The target was the N-terminal domain of a DsbD-type thiol:disulfide interchange protein from Terriglobus. Its binding site consisted mostly of loops, flanked by a few strand and helix residues.

Target sequence: MQFAQKYSVAVVFVLSCLCWKAQAQRPSEVVKWSTEVTKATTTATQLTLSATVADGWHIYALSQPAGGPTPLKISVPSNSSYVLQAPVTDTSVVRHFDSNFNMETVYYLKAANFNLTLKPAGATAAETTPIDVRYQACSDRLCLPPYTAHLTASLKRR

Starting binder, a 66-residue minibinder: DEEKREKEIRELYQIFLRAANAFFDDLLDFVENNEDEDEEEIEEIEDMEEEFWLDLNEIYLSLLSQ

Computed backbone of the complex, before any changes:
């Protein structure tokens, strides 16, 4: 255990240096998106879009005060085989004074889930669909740029 | 005095952060509502937005560390 303690100290020192250099993170590093089909019929497909948000960060919700953070926007490109209906979520928001914007804002911590309904736009239905998610993540003291995650969702239920 | 300096730097950051969000969100809304929506133009605006934020954040973090 004594020689393992030496290596543990060196590993901790190296990890601490790396954490110092990672303070200016990118939006894709602090928010991960995933999709899962929950129901598929000939007239509509339902899927869950899920965000996982890194500790110390938050993403702003679908609606925000004017002059505040970029609100969350979930869309499907106009050239897609599908039309997205209005997203629905049961995920609770935090409503709190935001020191980055000097105003009350509404955001998600840790995770958020959105129920999406997709209807075919025409006669041909693809087995996948692009989904664009524009979001902004901030910590208590730093904001990352608004960013658009370009997802490809599989519409085949397993 | 160091606490006062940090507060003033954060207040300036708030001003530029809010101005950037307002400007780029309005610009993207305008382009996206055009009948001839141009994905290249949208991507160019989003790239400019990212470059602005990277510069803003670099300056801000540098000032806080002094």
């Amino acid at each position: 255990m004594q020689f393992a303690q030496k290596y543990s100290v060196a590993v901790v020192f190296v990890l601490s240096c790396l954490c110092w250099k990672a303070q200016a993170q990118r939006p894709s590093e602090v928010v991960k998106w995933s999709t899962e089909v929950t129901k598929a019929t000939t007239t509509a497909t339902q899927l869950t879009l899920s965000a996982t948000v890194a500790d110390g960060w938050h993403i702003y919700a679908l609606s925000q005060p004017a002059g505040g953070p970029t609100p969350l926007k979930i869309s499907v490109p106009s050239n897609s085989s599908y039309v997205l209906q209005a997203p629905v979520t049961d995920t609770s928001v935090v409503r709190h004074f935001d020191s980055n914007f000097n105003m009350e804002t509404v955001y998600y911590l840790k995770a958020a889930n959105f129920n999406l309904t997709l209807k075919p736009a025409g006669a041909t239905a693809a087995e996948t669909t692009p989904i664009d998610v524009r979001y902004q993540a901030c910590s208590d003291r730093l904001c990352l740029p608004p960013y658009t995650a370009h997802l490809t969702a599989s519409l085949k239920r397993r | 005095d160091e606490e006062k300096r940090e507060k003033e730097i954060r207040e300036l950051y708030q001003i530029f952060l809010r101005a950037a969000n307002a400007f780029f969100d309005d610009l993207l809304d305008f382009v996206e509502n055009n009948e001839d929506e141009d994905e290249e133009e949208i991507e160019e605006i989003e790239d400019m937005e990212e470059e602005f934020w990277l510069d803003l954040n670099e300056i801000y973090l540098s000032l806080l560390s002094q």

All structures and binding effects described here were computed, and none was measured.

The binder's first helix faced target residues T70, F101 and Q136, while its second ran along the target loop from R141 to P146. Each candidate was made from the incumbent, meaning the best design so far, and substitutions were carried forward only when a candidate replaced it.

With R10Y present, the binder's hold on the target was predicted to tighten. In the first helix, R10 had sat close to the target's R141, positive charge beside positive charge. Tyrosine instead packed against target R141 and S99, and hydrogen bonded to the side chains and backbone of target S99 and N100. Relief of the repulsion and the new contacts probably both helped, although binder D25 lost its salt bridge to target R134. This candidate became the incumbent.

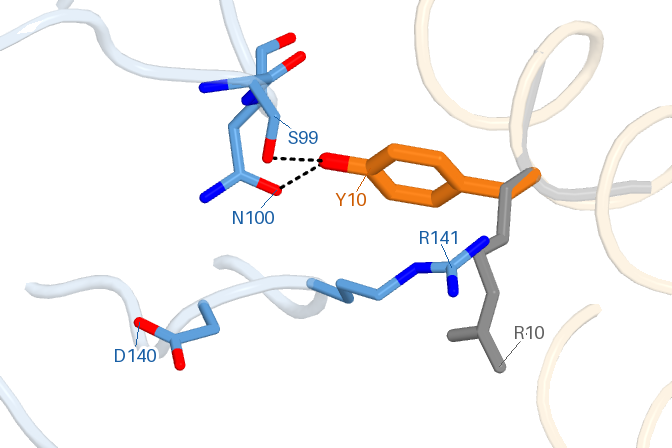
R10Y near target S99, N100 and R141, with the old binder laid onto the new pose, the old side chain gray, the new one orange and target residues blue. In every panel, a dashed line is a polar contact in that particular model; the text follows the consensus of the predictions, so the two can differ.

When the binder took on Y13E, its predicted engagement with the target was severely impaired. Y13, in the first helix, had rested against target L142 and hydrogen bonded to the backbone of target C143. The variant could not be placed reliably, so I could only infer that a shorter, charged side chain was a poor replacement for the ring and its hydroxyl.

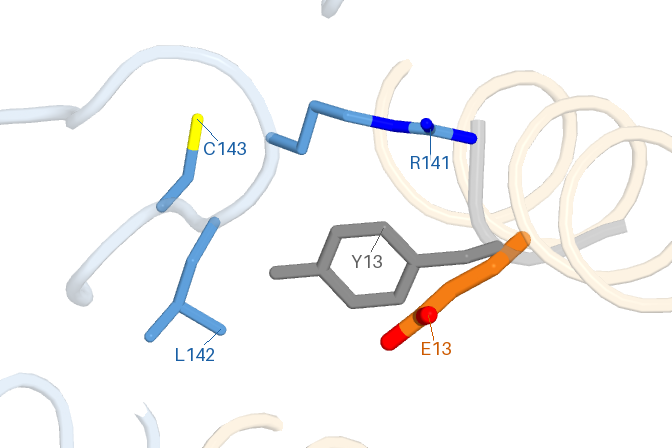
Y13E laid onto the earlier design's pose, beside target R141, L142 and C143.

Versus the incumbent, the E46T variant was predicted to be about as good a binder. The second helix's E46 had formed a salt bridge with target R134, whereas threonine found no lasting contact. That bridge seemed dispensable, perhaps because binder E49 also paired with the same arginine. The incumbent stayed.

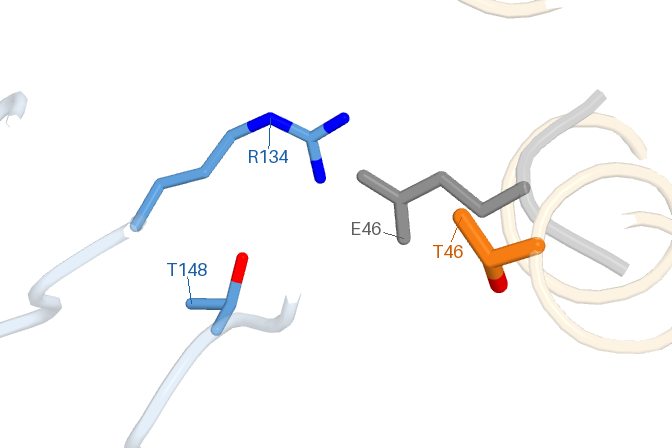
E46T with target R134 and T148.

Our model suggested that Y13F greatly hindered recognition of the target. No dependable pose emerged, even though phenylalanine kept the ring that had lain against target L142. Since only the hydroxyl was removed, the likeliest cause was loss of the hydrogen bond to the backbone of target C143.

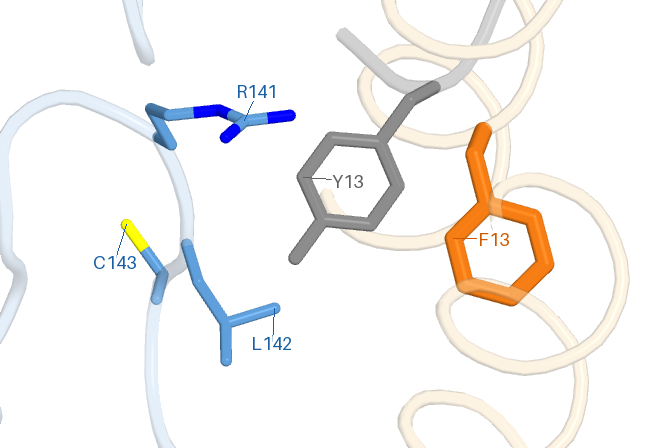
Y13F beside target R141, L142 and C143.

The E50N variant lost predicted affinity and was dropped. At this second-helix position, glutamate and asparagine both only grazed target P145, and binder W53 even gained a hydrogen bond to the backbone of target C143. The contacts did not explain the loss.

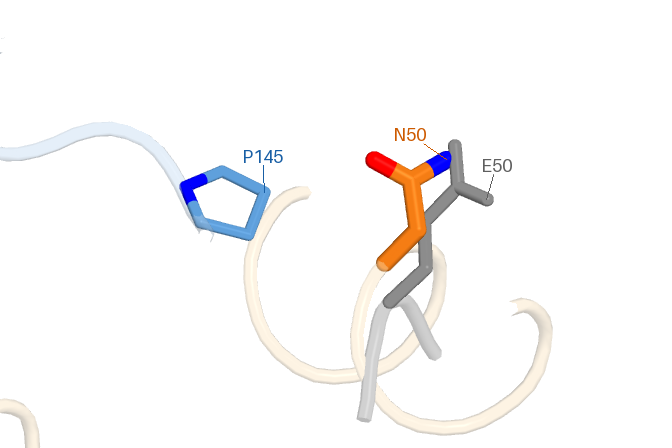
E50N next to target P145.

With Y10L+L17T+E49I in place, the binder's grip was expected to stay about the same. L10 still packed on target R141 but gave up tyrosine's hydrogen bonds. T17, further along the first helix, kept contact with target F101 and C143 but not N100. In the second helix, I49 lost glutamate's salt bridge to target R134 and its packing on target P146.

Among other shifts, binder E6 and E51 gained salt bridges to target R141 and R26, respectively, and binder F24 settled against target P146. These gains may have offset the losses, but the individual effects could not be separated. None of the substitutions was kept.

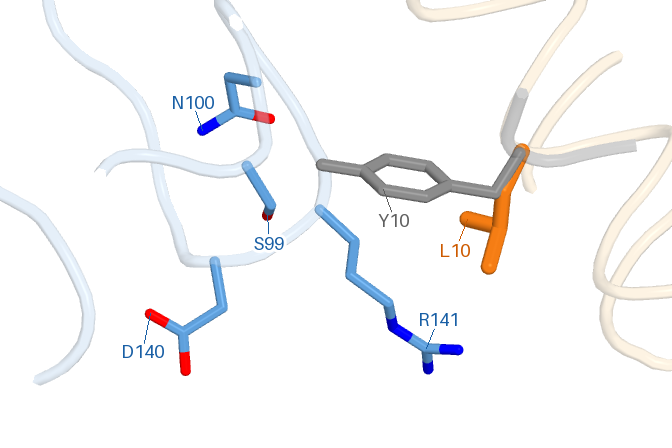
Y10L with target S99, N100, D140 and R141.

When the binder took on N21H+E50N+N57D, its modelled engagement was badly impaired, and no trustworthy pose was found. Binder N21 had packed on target F101 and hydrogen bonded to target Q136, while binder N57 had packed on target L142 and bonded to the backbone of target C143. Histidine may have crowded the former site, and aspartate lacks the amide that lets asparagine donate a hydrogen bond. E50N had already hurt on its own, but the larger loss could not be pinned on any single substitution.

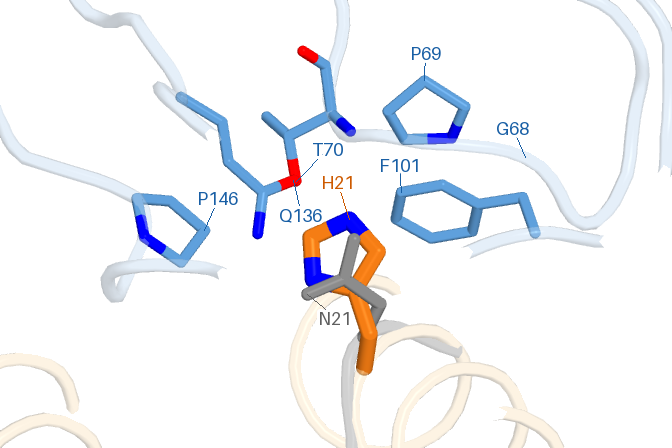
N21H laid onto the earlier design's pose, among target G68, T70, F101 and Q136.

Against the incumbent, the D25N variant was predicted to be the stronger binder. This first-helix residue hydrogen bonded to target T70 both before and after, so the contacts offered no clear reason. One possibility was that a neutral amide cost less to pull out of water than a carboxylate with no salt bridge. D25N joined R10Y in the incumbent.

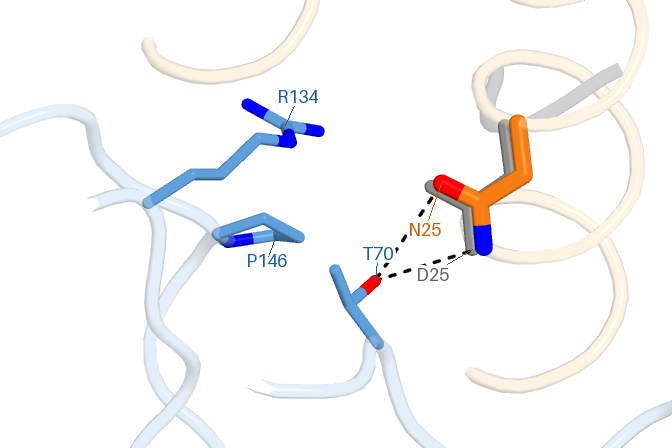
D25N near target T70, R134 and P146.

The modelling suggested that Y13M sharply hindered recognition. Methionine made no stable contact, losing both the packing on target L142 and the bond to the backbone of target C143. Taken with the glutamate and phenylalanine results, this implied that the position needed a hydroxyl held out on a rigid ring, and that hydrophobicity alone was insufficient.

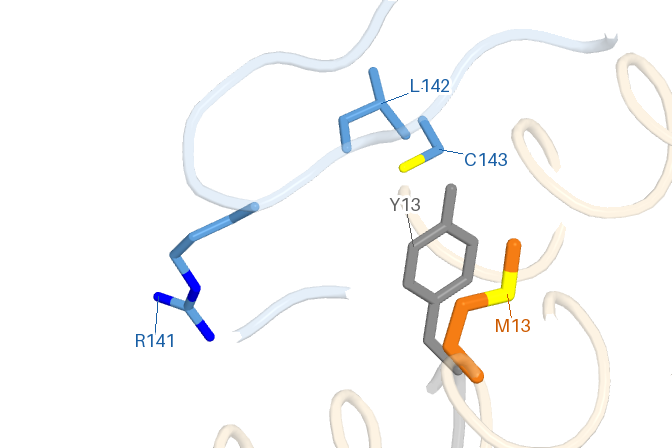
Y13M with target R141, L142 and C143.

The E32D variant roughly kept its predicted affinity. In the incumbent, the first helix's E32 only brushed target K73, and the shorter aspartate had no persistent partner. There was apparently little to lose, and E32 stayed.

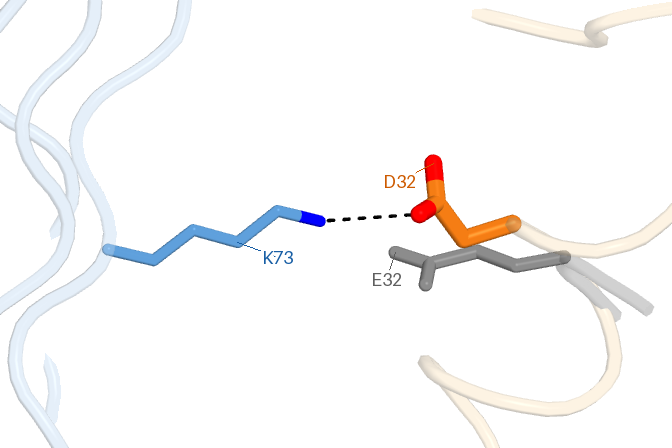
E32D and target K73.

Once W53H was present, the binder's hold was computed to tighten. In the second helix, tryptophan had spread across target C143, L144, P145 and P146, whereas histidine packed only on the prolines. Binder N21 also gained a hydrogen bond to the backbone of target G68. A smaller, more polar side chain may have let the helices seat better despite covering less of the loop. W53H was carried forward.

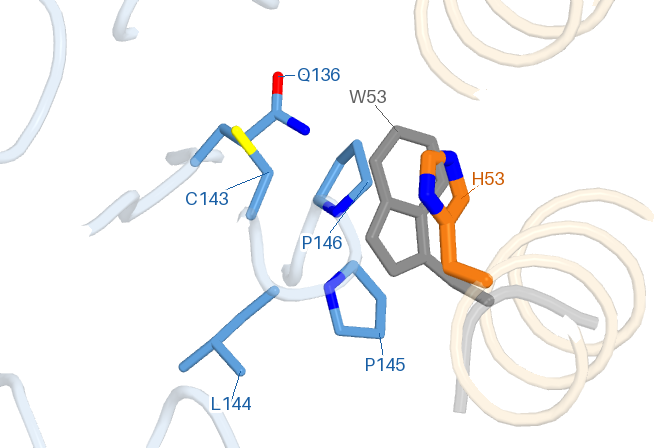
W53H beside target Q136 and C143 through P146.

When the binder took on L54I, its predicted engagement was essentially preserved. Leucine in the second helix had packed against target P145, which isoleucine scarcely reached. That contact appeared to contribute little, and the incumbent was unchanged.

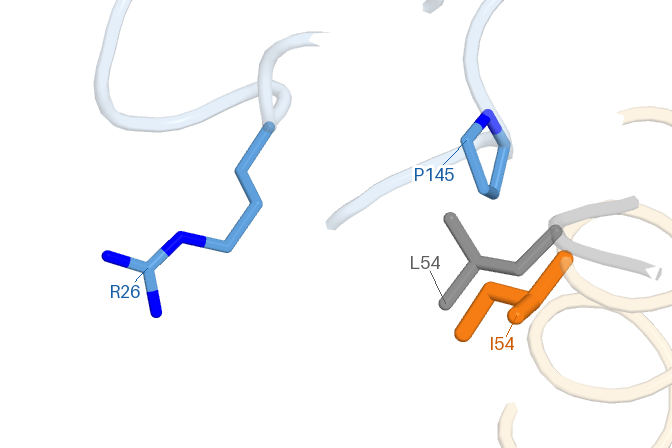
L54I near target R26 and P145.

Compared with the incumbent, the E46K variant was expected to bind about equally well. E46 had been hydrogen bonding to target T148, while lysine only skimmed target R134 and T148. As with threonine, the result suggested a tolerant position, here even to charge reversal. This candidate was not adopted.

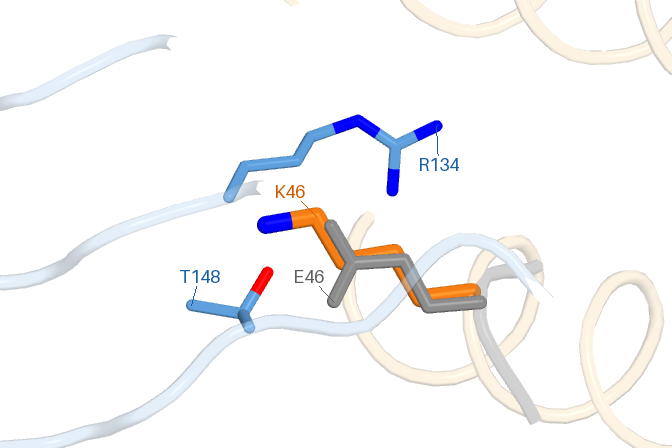
E46K with target R134 and T148.

Our model suggested that Q14R+E46K+E50F enhanced recognition of the target. In the first helix, R14 kept glutamine's hydrogen bond to the backbone of target S99, and in the second, K46 again made only glancing contact. Binder E50, which in this incumbent paired with target R26 and packed on target P145, gave way to a ring lying against target P27, P145 and Y147. Binder L61 gained packing on target L142, while binder L54 lost its packing on target P145.

Aromatic rings sit well against proline and tyrosine, and E46K alone had been neutral, so F50 was a plausible contributor. No candidate isolated it, however. All three substitutions entered the incumbent.

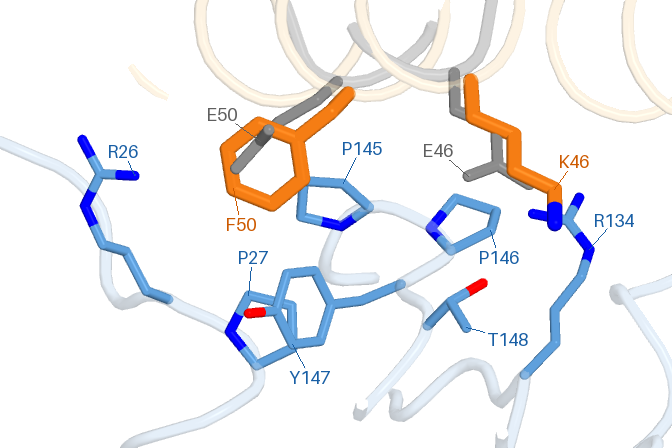
E50F and E46K among target R26, P27, R134, P145, Y147 and T148.

The E49P+F50W+E58R variant lost a great deal of predicted affinity. P49 gave up the salt bridge to target R134 and the packing on target P146, while W50 kept target P145 and Y147 but lost P27. Binder position 58 merely traded faint contact with target A22 and A24 for faint contact with Q23. Binder N21 and N25 made new contacts around target G68 and T70, and N25 lost a hydrogen bond to target R134. Proline may have distorted the second helix, which carried all three substitutions, but its effect was not tested alone.

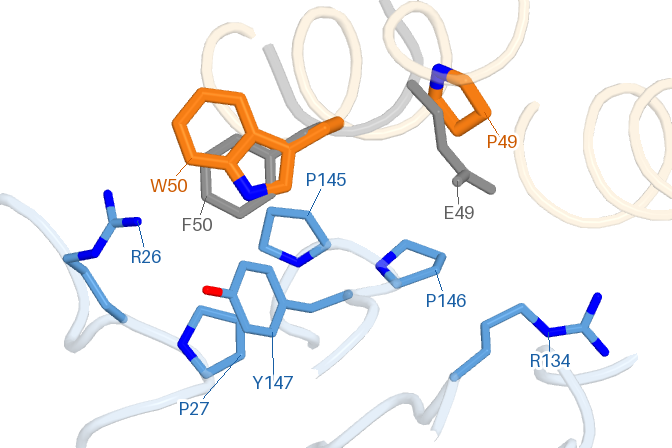
F50W and E49P near target P27, R134, P145, P146 and Y147.

With H53N present, the binder's hold was predicted to remain much the same. Asparagine kept histidine's packing on target P145 but not on P146, consistent with a modest polar side chain being enough there. H53 was retained.

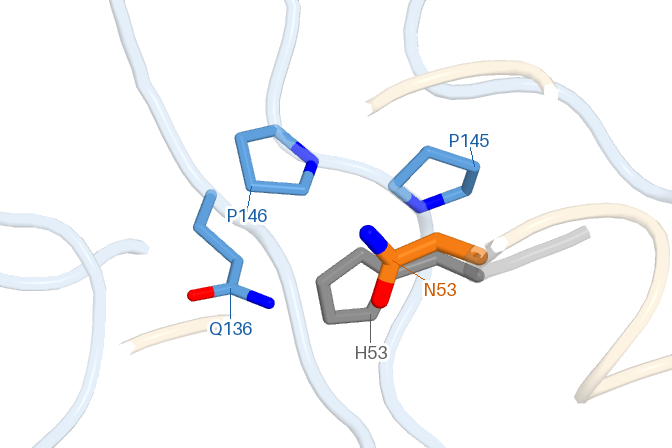
H53N beside target Q136, P145 and P146.

The best design overall carried R10Y+Q14R+D25N+E46K+E50F+W53H. It was predicted to bind far better than the starting design, and its interface was modelled with confidence.

Final sequence: DEEKREKEIYELYRIFLRAANAFFNDLLDFVENNEDEDEEEIEEIKDMEFEFHLDLNEIYLSLLSQ

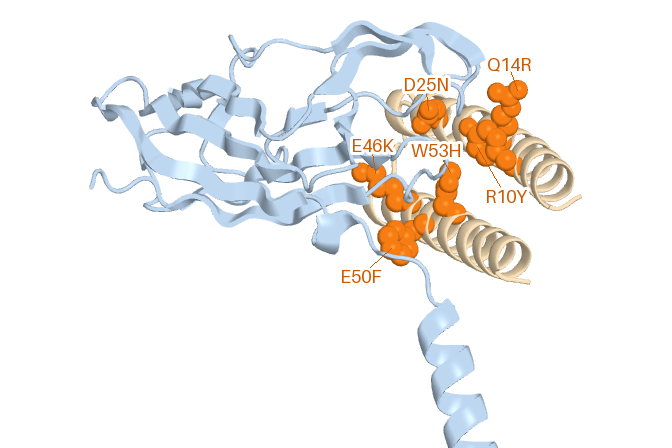
The whole final complex, with the target pale blue, the binder pale orange and side chains that differ from the start as orange spheres.

Taken together, the predictions favored a binder that combined packing with backbone hydrogen bonds along the target's R141 to P146 loop. The clearest requirement was tyrosine at binder position 13, reaching the backbone of target C143. Binder N57 and Y60 made similar contacts with that loop, though neither was tested alone. Binder position 10 favored an uncharged residue beside target R141, with tyrosine also bonding to target S99 and N100. Binder L17, R18 and N21 covered target F101, and position 25 favored a neutral amide facing target T70 and R134.

On the binder's second helix, the predictions favored histidine or asparagine over tryptophan at 53 and, less certainly, phenylalanine at 50 against target P27, P145 and Y147. Binder positions 32, 46 and 54 tolerated the substitutions tried. The predictions argued against replacing Y13 or putting asparagine at 50. They also disfavored the combinations that altered N21 and N57 together or placed a proline within the second helix.